# A nanobody against PQQ synthesis protein D

The target was coenzyme PQQ synthesis protein D from Pseudomonadota: MPSRVARRTRRVTAHHRRTQKGRHAMMPMPADAGPSARPRLSQLFRLHWEPGERVYVLRYPQGMVKLNPSAGEILSRCDGTRELDEIIDELEALFGASGLAPDVYRFIDHARQRGWLD

The starting binder was a 122-residue nanobody (VHH): QVQLVETGGGLVQAGGSLRLSCAASGNTIGLYDMGWYRQAPGKQRELVAAIYHRGITDYADSVQGRFTISRDNAKNAVYLQMNSLTPEDTAVYFCNARKLSFNPEEKGPNYWGQGTQVTVSS

The predicted pose of the binder on its target:
């Protein structure tokens, strides 16, 4: 089964929506967030809820990573359909809190460095 | 930081019920996993019940079916309803809050209340 992948370069053009809302650039965006303004979990990983241990786990061919609760909630929203602002809004509603943007940005940067996100 | 104050402890006869309350201040409990622990004299502190941000609960086997943890984010409080109490439930009960961490490699810090005594007489 030949899989000739014709690579298409994805353009990142939706980044300016935040400036129209203003006042959320407290820290730099992760270095070169360019491949997607809508974070997407890499196809190498599967996010799964483990009922027996009551944690989210991130599974991949060689193993798994147990996630703390906030990491699980962020990654469950990284399906390629949400911009970062939308993810932040959903988390703030979920936790009944405000000011989570810096935390989410740091998480996204960490996740990309780990190869969890495309 | 969150500060936690427990109330509702006391003396109760076996078979009776108590409701513990944990009032939180200084931060919203929405950013915390909440729980109740207990410590009887000469024993280690043990988990009794936990409630997580999605409303998922966890109970020690010894209290399953008799105790119910709940949270009220609007009142910034957590409760433990304790039914069918036995002398084995006698302990100091502590409210606990573990702050959610947005660093996947870390657990957030724990915060504890001062404890409230529950004494179950036969």
């Amino acid at each position: 089964m030949p899989s000739r992948v014709a690579r298409r370069t994805r353009r990142v053009t939706a980044h300016h929506r935040r400036t129209q809302k203003g006042r959320h650039a407290m820290m730099p965006m992760p270095a070169d967030a360019g491949p997607s303004a809508r974070p997407r979990l890499s196809q190498l990983f599967r996010l799964h809820w483990e009922p027996g241990e009551r944690v989210y786990v991130l599974r991949y061919p060689q193993g798994m990573v147990k996630l703390n609760p906030s990491a699980g909630e962020i990654l469950s929203r990284c399906d390629g359909t949400r911009e970062l602002d939308e993810i932040i809004d959903e988390l703030e509603a979920l936790f009944g809190a405000s000011g989570l943007a810096p935390d989410v940005y740091r998480f996204i940067d960490h996740a990309r460095q780990r190869g969890w996100l495309d | 930081q969150v500060q936690l104050v427990e109330t509702g402890g006391g003396l109760v006869q076996a078979g009776g019920s108590l409701r513990l309350s944990c009032a939180a201040s200084g931060n919203t409990i929405g950013l915390y996993d909440m729980g109740w622990y207990r410590q009887a004299p000469g024993k280690q502190r043990e988990l009794v019940a936990a409630i997580y941000h999605r409303g998922i609960t966890d109970y020690a086997d010894s209290v399953q079916g008799r105790f119910t943890i709940s949270r009220d984010n609007a009142k910034n409080a957590v409760y433990l309803q304790m039914n069918s109490l036995t002398p084995e439930d006698t302990a100091v009960y502590f409210c606990n809050a573990r702050k959610l961490s947005f660093n996947p490699e870390e657990k957030g810090p724990n915060y504890w209340g001062q404890g409230t005594q529950v004494t179950v007489s036969s």

All structures and outcomes here were computed rather than measured, so every statement about binding is a prediction. Residues are numbered sequentially along each chain, with no antibody scheme applied.

The site centered on the target helix running from Pro69 to Arg77. On one side lay a greasy patch around Leu94 and Phe95, along with strands bearing Trp49, Arg54 and Tyr56. The binder's CDR1 and CDR2 covered this side, while its CDR3 ran past the target's Asn68 toward Phe107, Arg114 and Trp116. Each variant was made from the best design so far, which I call the reference.

## CDR2 and the target's strands

The first variant combined Arg54His and Ile56Arg. Judged against the reference, its predicted hold on the target was looser. The binder's Arg54 had formed a salt bridge with target Glu73 and a hydrogen bond to Tyr56, while Ile56 had rested on Trp49. The variant could not be placed with confidence. Histidine is shorter than arginine and mostly neutral, and the new arginine would sit near the target's own Arg54, so either change could have been responsible.

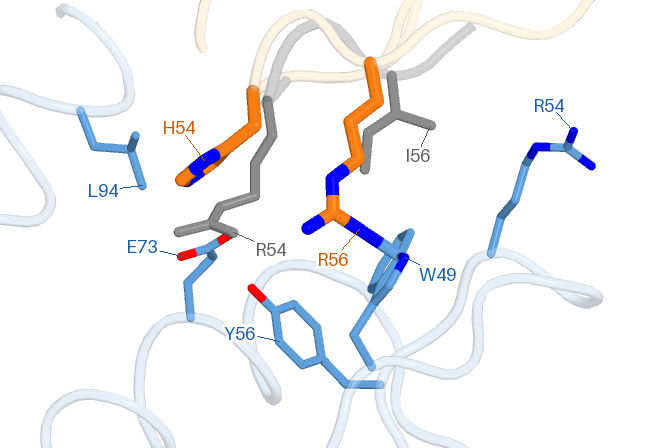
Arg54His and Ile56Arg near target Trp49, Arg54, Tyr56 and Glu73, with old side chains gray, new ones orange and target residues blue. Each close-up shows one of several predicted models, with close polar atoms joined by dashes; only those that persist from model to model count as bonds in the text.

Asp58Glu seemed not to matter for predicted binding. Glutamate kept both the packing and the salt bridge that aspartate had made with target Arg54, although binder His53 lost touch with Leu94. The flexible arginine could apparently accommodate an acid of either length. The starting design remained the reference.

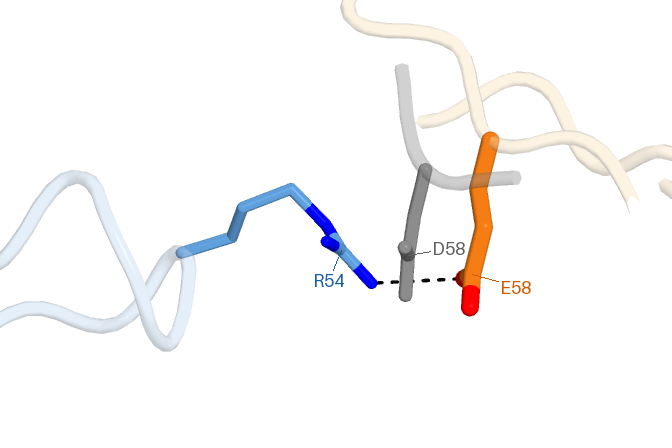
Asp58Glu beside target Arg54.

The thing to know about Ile56Phe with Glu105Gln is that the pair strengthened the modeled interaction. Phe56 kept the contact with target Trp49 and added one with target Arg54, both good partners for a flat ring. In CDR3, Gln105 traded a salt bridge to Arg114 for a hydrogen bond and settled against Val65. Binder His53 and Asp58 lost some packing, against Leu94 and Arg54 respectively. Neither change was tested alone, and both went forward in the new reference.

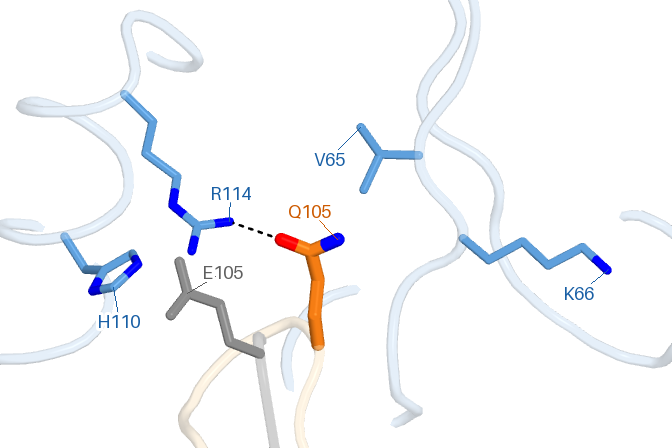
Glu105Gln among target Val65, Lys66, His110 and Arg114.

## The patch between Pro69 and Phe95

With His53Phe, the computed hold on the target was firmer than the reference's. Histidine had lain against target Pro69, Glu73 and Phe95, with a hydrogen bond to Glu73. Phenylalanine gave up that bond but kept the packing and reached Leu94, while binder Arg54 lost its hydrogen bond to Tyr56. I infer that covering this largely nonpolar patch was worth more than those polar contacts. Phe53 joined the reference.

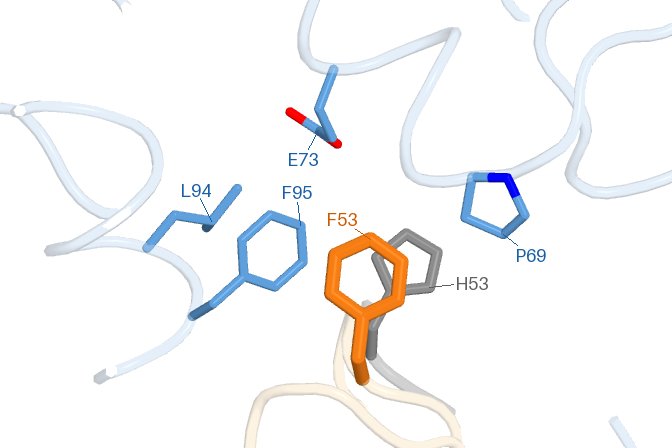
His53Phe with target Pro69, Glu73, Leu94 and Phe95, the old binder superposed on the new pose.

## CDR3 and the edge of CDR2

Ser101Ala together with Pro104Leu appeared to hurt predicted binding badly. The backbone of Ser101 had been hydrogen-bonded to target Asn68 and Ser70. Pro104 had made a main-chain bond with Asn68 and nestled against Phe107 and Trp116. No reliable pose emerged for the variant. Proline restricts the backbone, so replacing it may have loosened the loop, though the serine change could have contributed too.

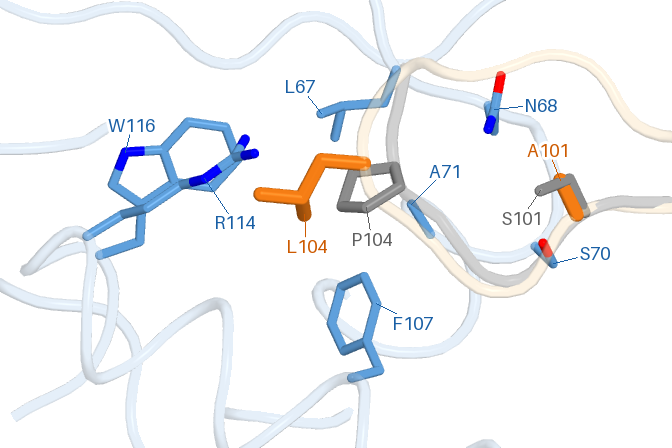
Ser101Ala and Pro104Leu near target Asn68, Ser70, Phe107 and Trp116.

Tyr52Phe weakened the predicted interaction. The tyrosine had only grazed target Arg54, and phenylalanine made no lasting contact at all. The pose shifted, and binder Thr57 picked up a backbone hydrogen bond to that arginine. The hydroxyl may have helped position the binder, but the contacts do not really explain the loss.

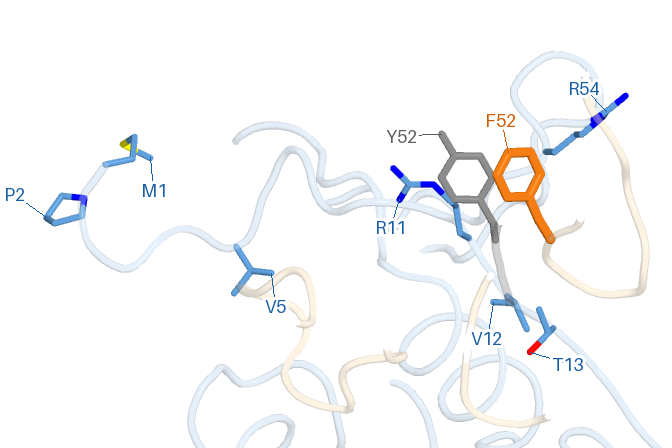
Tyr52Phe with target Arg54 and N-terminal residues including Met1, Val5 and Arg11.

The next variant carried Phe102His, Pro104Ser and Gln105Tyr, and its modeled hold was far looser than the reference's. Phe102 had fitted among target Ser70, Ile74, Leu100 and Asp103, with Pro104 against Phe107 and Trp116, and Gln105 by Val65 and Arg114. The variant had no trustworthy pose. Putting polar residues into both hydrophobic seats was plausibly costly, but the blame cannot be divided among the changes.

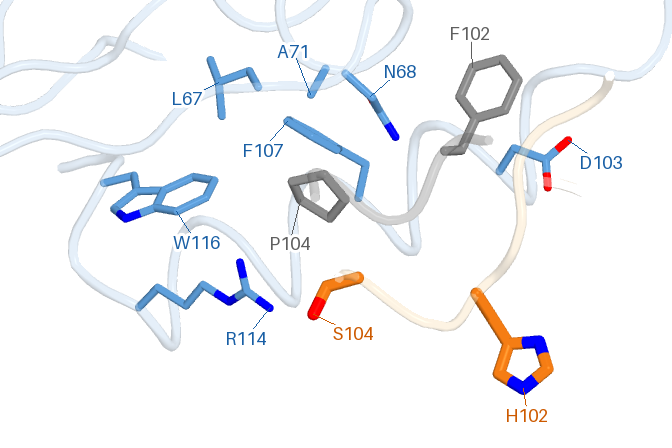
Phe102His and Pro104Ser near target Asn68, Asp103, Phe107 and Trp116, with the variant overlaid on the earlier pose.

Asp33Gly with Phe102Leu seemed very damaging to computed binding. The binder's Asp33, in CDR1, had made no persistent target contact, whereas Phe102 had occupied the hollow by target Ile74 and Leu100. Again the placement was uncertain. Leucine is hydrophobic but may not fill the space as a ring does, and glycine at 33 could have unsettled the binder's own loops.

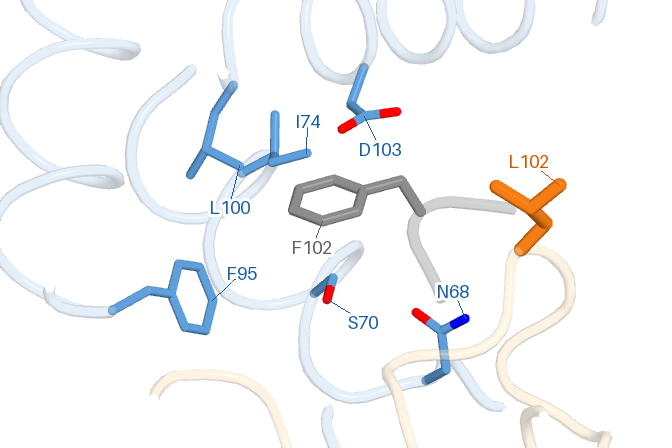
Phe102Leu near target Ser70, Ile74, Leu100 and Asp103, with the variant overlaid on the earlier pose.

## The charged contacts of CDR2

Asp33Tyr and Arg54Leu together greatly weakened the predicted interaction. In the reference, binder Arg54 lay along target Trp49 and Tyr56 and paired with Glu73, a charge that leucine cannot answer. The model found no convincing arrangement for the variant. Both replacements of this arginine had now fared poorly, which suggests that the salt bridge mattered, although each came with a second change.

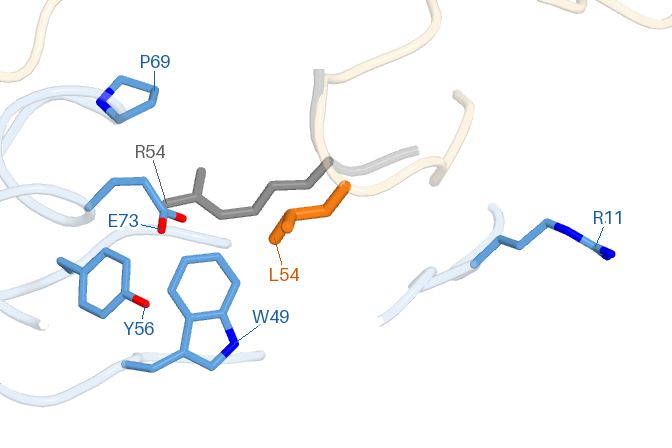
Arg54Leu near target Trp49, Tyr56 and Glu73, with the variant overlaid on the earlier pose.

For Thr57Ala with Asp58Asn, the expected hold was much looser than the reference's. Position 57 only brushed target Arg54, before and after. At 58, the salt bridge to that arginine became a neutral hydrogen bond, and the binder's own Arg54 came off Trp49. Since glutamate had been tolerated at 58, I suspect the lost charge, but the threonine change cannot be excluded.

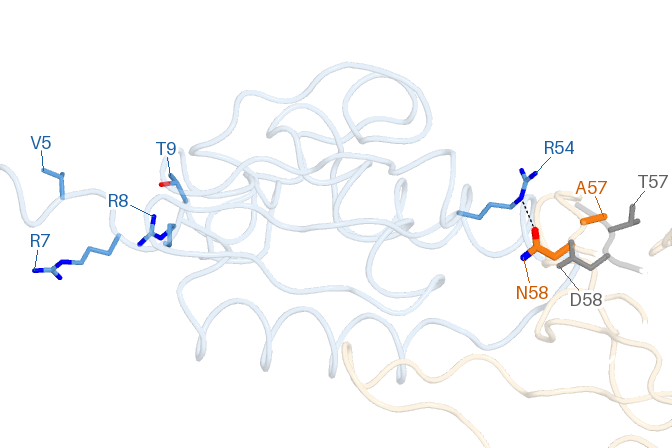
Thr57Ala and Asp58Asn with target Arg54 and the nearby Val5, Arg7, Arg8 and Thr9.

## Position 53 and the Glu73 face

Phe53Trp, Asn103Asp and Asn110Asp, made together, seemed to help predicted binding. Trp53 kept the packing on target Pro69, Glu73, Leu94 and Phe95, extended it to Trp49, and restored a hydrogen bond to Glu73. An indole suits such a spot, offering a broad face and an NH donor. Binder Asp103 kept the backbone bond to Asn68, and position 110 stayed clear of the target.

The pose also moved: binder Thr57 gained a backbone bond to target Arg54, while binder Arg54 left Trp49 and approached the like-charged Arg77. Tryptophan made the most visible difference, but the gain belongs to the whole set, which was carried into the new reference.

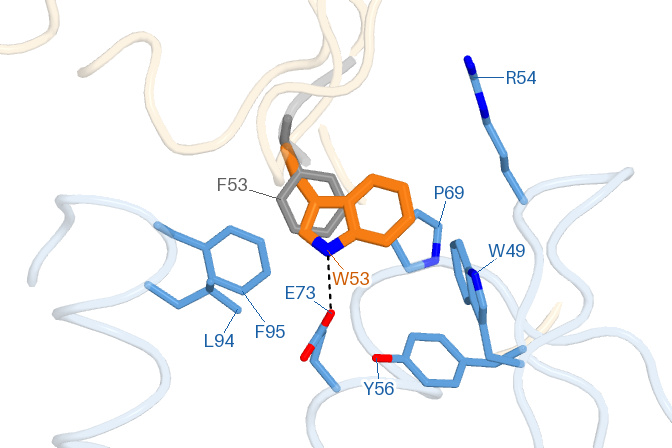
Phe53Trp among target Trp49, Pro69, Glu73, Leu94 and Phe95.

Trp53Val on its own sharply weakened the modeled interaction. Valine reached only target Phe95, abandoning Trp49, Pro69, Glu73 and Leu94. Binder Arg54 was no longer close to Arg77, but that relief evidently did not compensate. Set beside histidine and phenylalanine, this argues that the position needed a broad ring and that hydrophobicity alone was not enough.

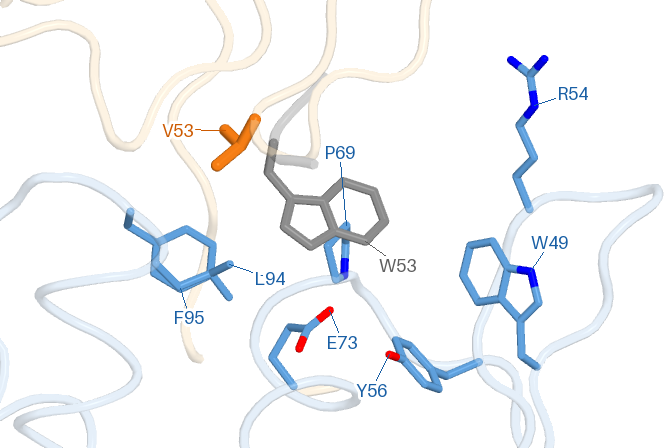
Trp53Val with target Trp49, Pro69, Glu73, Leu94 and Phe95.

## Around Asn68 and the flanking loops

Against the reference, the Ser101Arg variant's predicted hold was far looser. The backbone at 101 kept its hydrogen bond to target Ser70 but lost the one to Asn68, and binder Leu100 lifted off Pro69. The substitution probably disturbed the way the loop lay against the start of the helix. A side chain can matter even where the contacts are made by the main chain.

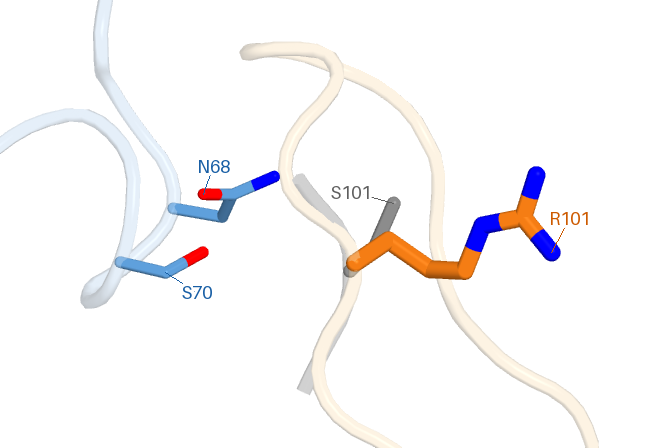
Ser101Arg beside target Asn68 and Ser70.

Tyr52Asn with Leu100Ile appeared to do severe harm to computed binding. Binder Leu100 had bridged target Pro69 and Phe95, while Tyr52 had merely skimmed target Arg54. The variant's pose was unresolved. Isoleucine branches closer to the backbone and may have fitted poorly, but even a mild change at 52 had been unfavorable, so either could be at fault.

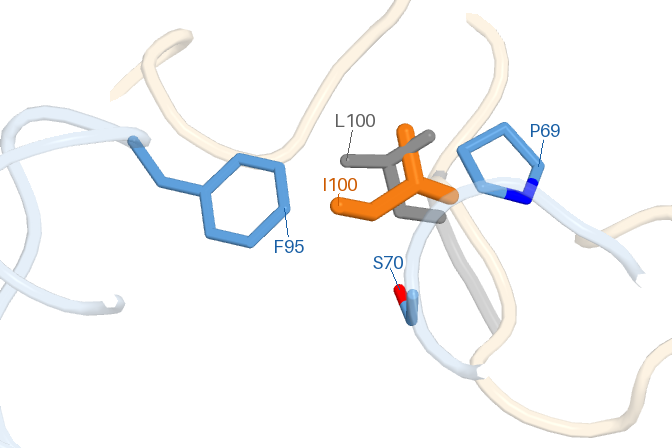
Leu100Ile near target Pro69, Ser70 and Phe95, with the variant overlaid on the earlier pose.

The combination of Trp53Val, Thr57Ala and Gln105Glu left the predicted interaction much weaker. Valine again touched only target Phe95, and Ala57 lost the backbone bond to target Arg54. Glu105 stayed on Val65 and recovered the salt bridge to Arg114, without rescuing the design. The valine had been enough for a large loss by itself, so this says little about the other changes.

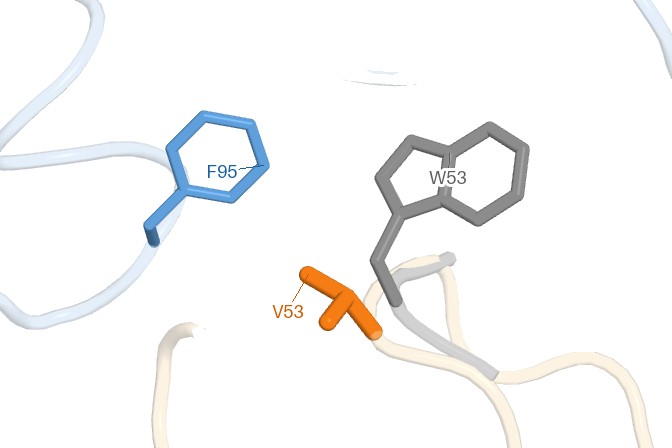
Trp53Val beside target Phe95, the old binder superposed on the new pose.

With Gly30Leu, Thr57Leu and Asp103Ser, the modeled hold was far looser than the reference's. Binder Gly30 had lightly touched target Phe95, and Thr57 and Asp103 had made backbone bonds to target Arg54 and Asn68 respectively. The variant could not be positioned reliably. Any of these changes might have altered a loop's shape, but there were no new contacts to judge by.

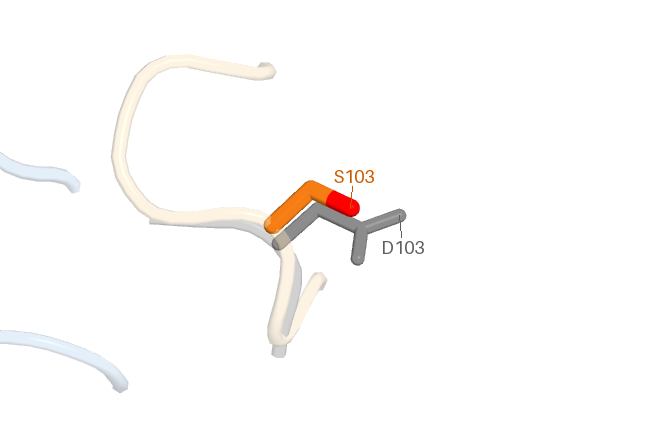
Asp103Ser, with no target residue near enough to be drawn.

Gly30Ala with Asp103Ser also seemed to hurt predicted binding greatly. Yet Ala30 brushed target Phe95, Gly96 and Ala97, Ser103 kept the backbone bond to Asn68, and binder Arg54 gained packing on Glu73. The contacts do not account for this result. Both variants that altered positions 30 and 103 together did poorly, and nothing separates their effects.

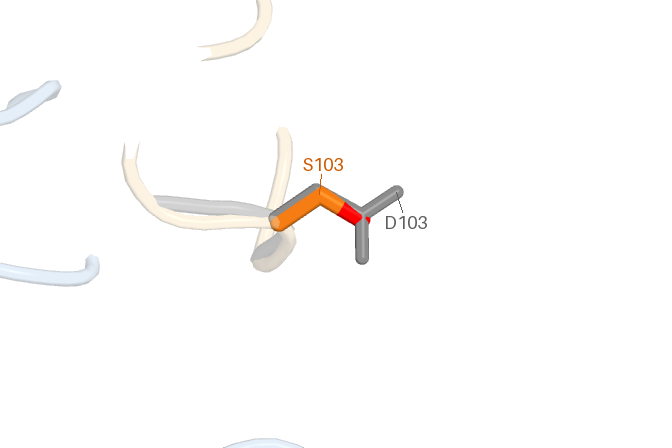
Asp103Ser, shown without target residues because none lay close enough.

## The whole interface

The best design was the reference established by Phe53Trp, Asn103Asp and Asn110Asp. Relative to the start it carried His53Trp, Ile56Phe, Asn103Asp, Glu105Gln and Asn110Asp. It was predicted to bind far better than the starting nanobody, with a confidently modeled interface.

Its sequence was: QVQLVETGGGLVQAGGSLRLSCAASGNTIGLYDMGWYRQAPGKQRELVAAIYWRGFTDYADSVQGRFTISRDNAKNAVYLQMNSLTPEDTAVYFCNARKLSFDPQEKGPDYWGQGTQVTVSS

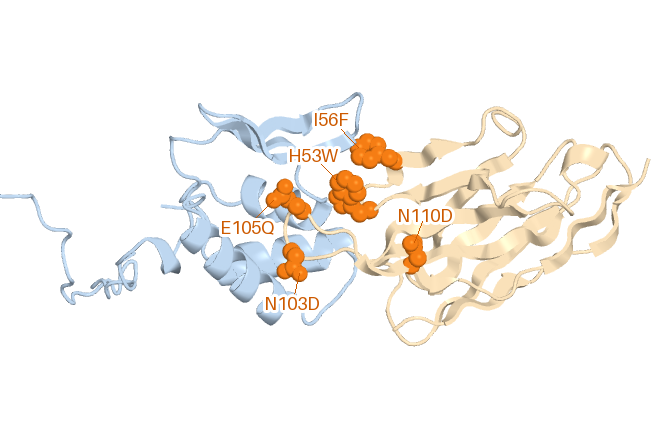
The final complex, with the target pale blue, the binder pale orange and the side chains that differ from the start as orange spheres.

Above all, the predictions favored a large aromatic at binder position 53, covering target Pro69, Leu94 and Phe95. The best design used tryptophan, which also reached Trp49 and hydrogen-bonded to Glu73. Around it, the favored arrangement had arginine at 54 facing Glu73, phenylalanine at 56 against Trp49, and an acid of either length at 58 facing the target's Arg54.

In CDR3, the predictions favored keeping Leu100 on target Pro69 and Phe95, Phe102 in the hollow by Ile74, and Pro104 against Phe107 and Trp116, with the loop's backbone bonded to Asn68 and Ser70. A salt bridge from position 105 to Arg114 appeared dispensable. Much of this support came from combined changes, so it is less certain than the case for position 53.

The clearest things to avoid were a small side chain like valine at 53, arginine in place of Ser101, and removal of the Tyr52 hydroxyl. More tentatively, the predictions argued against neutralizing binder positions 54 or 58, or changing Gly30 and Asp103 together.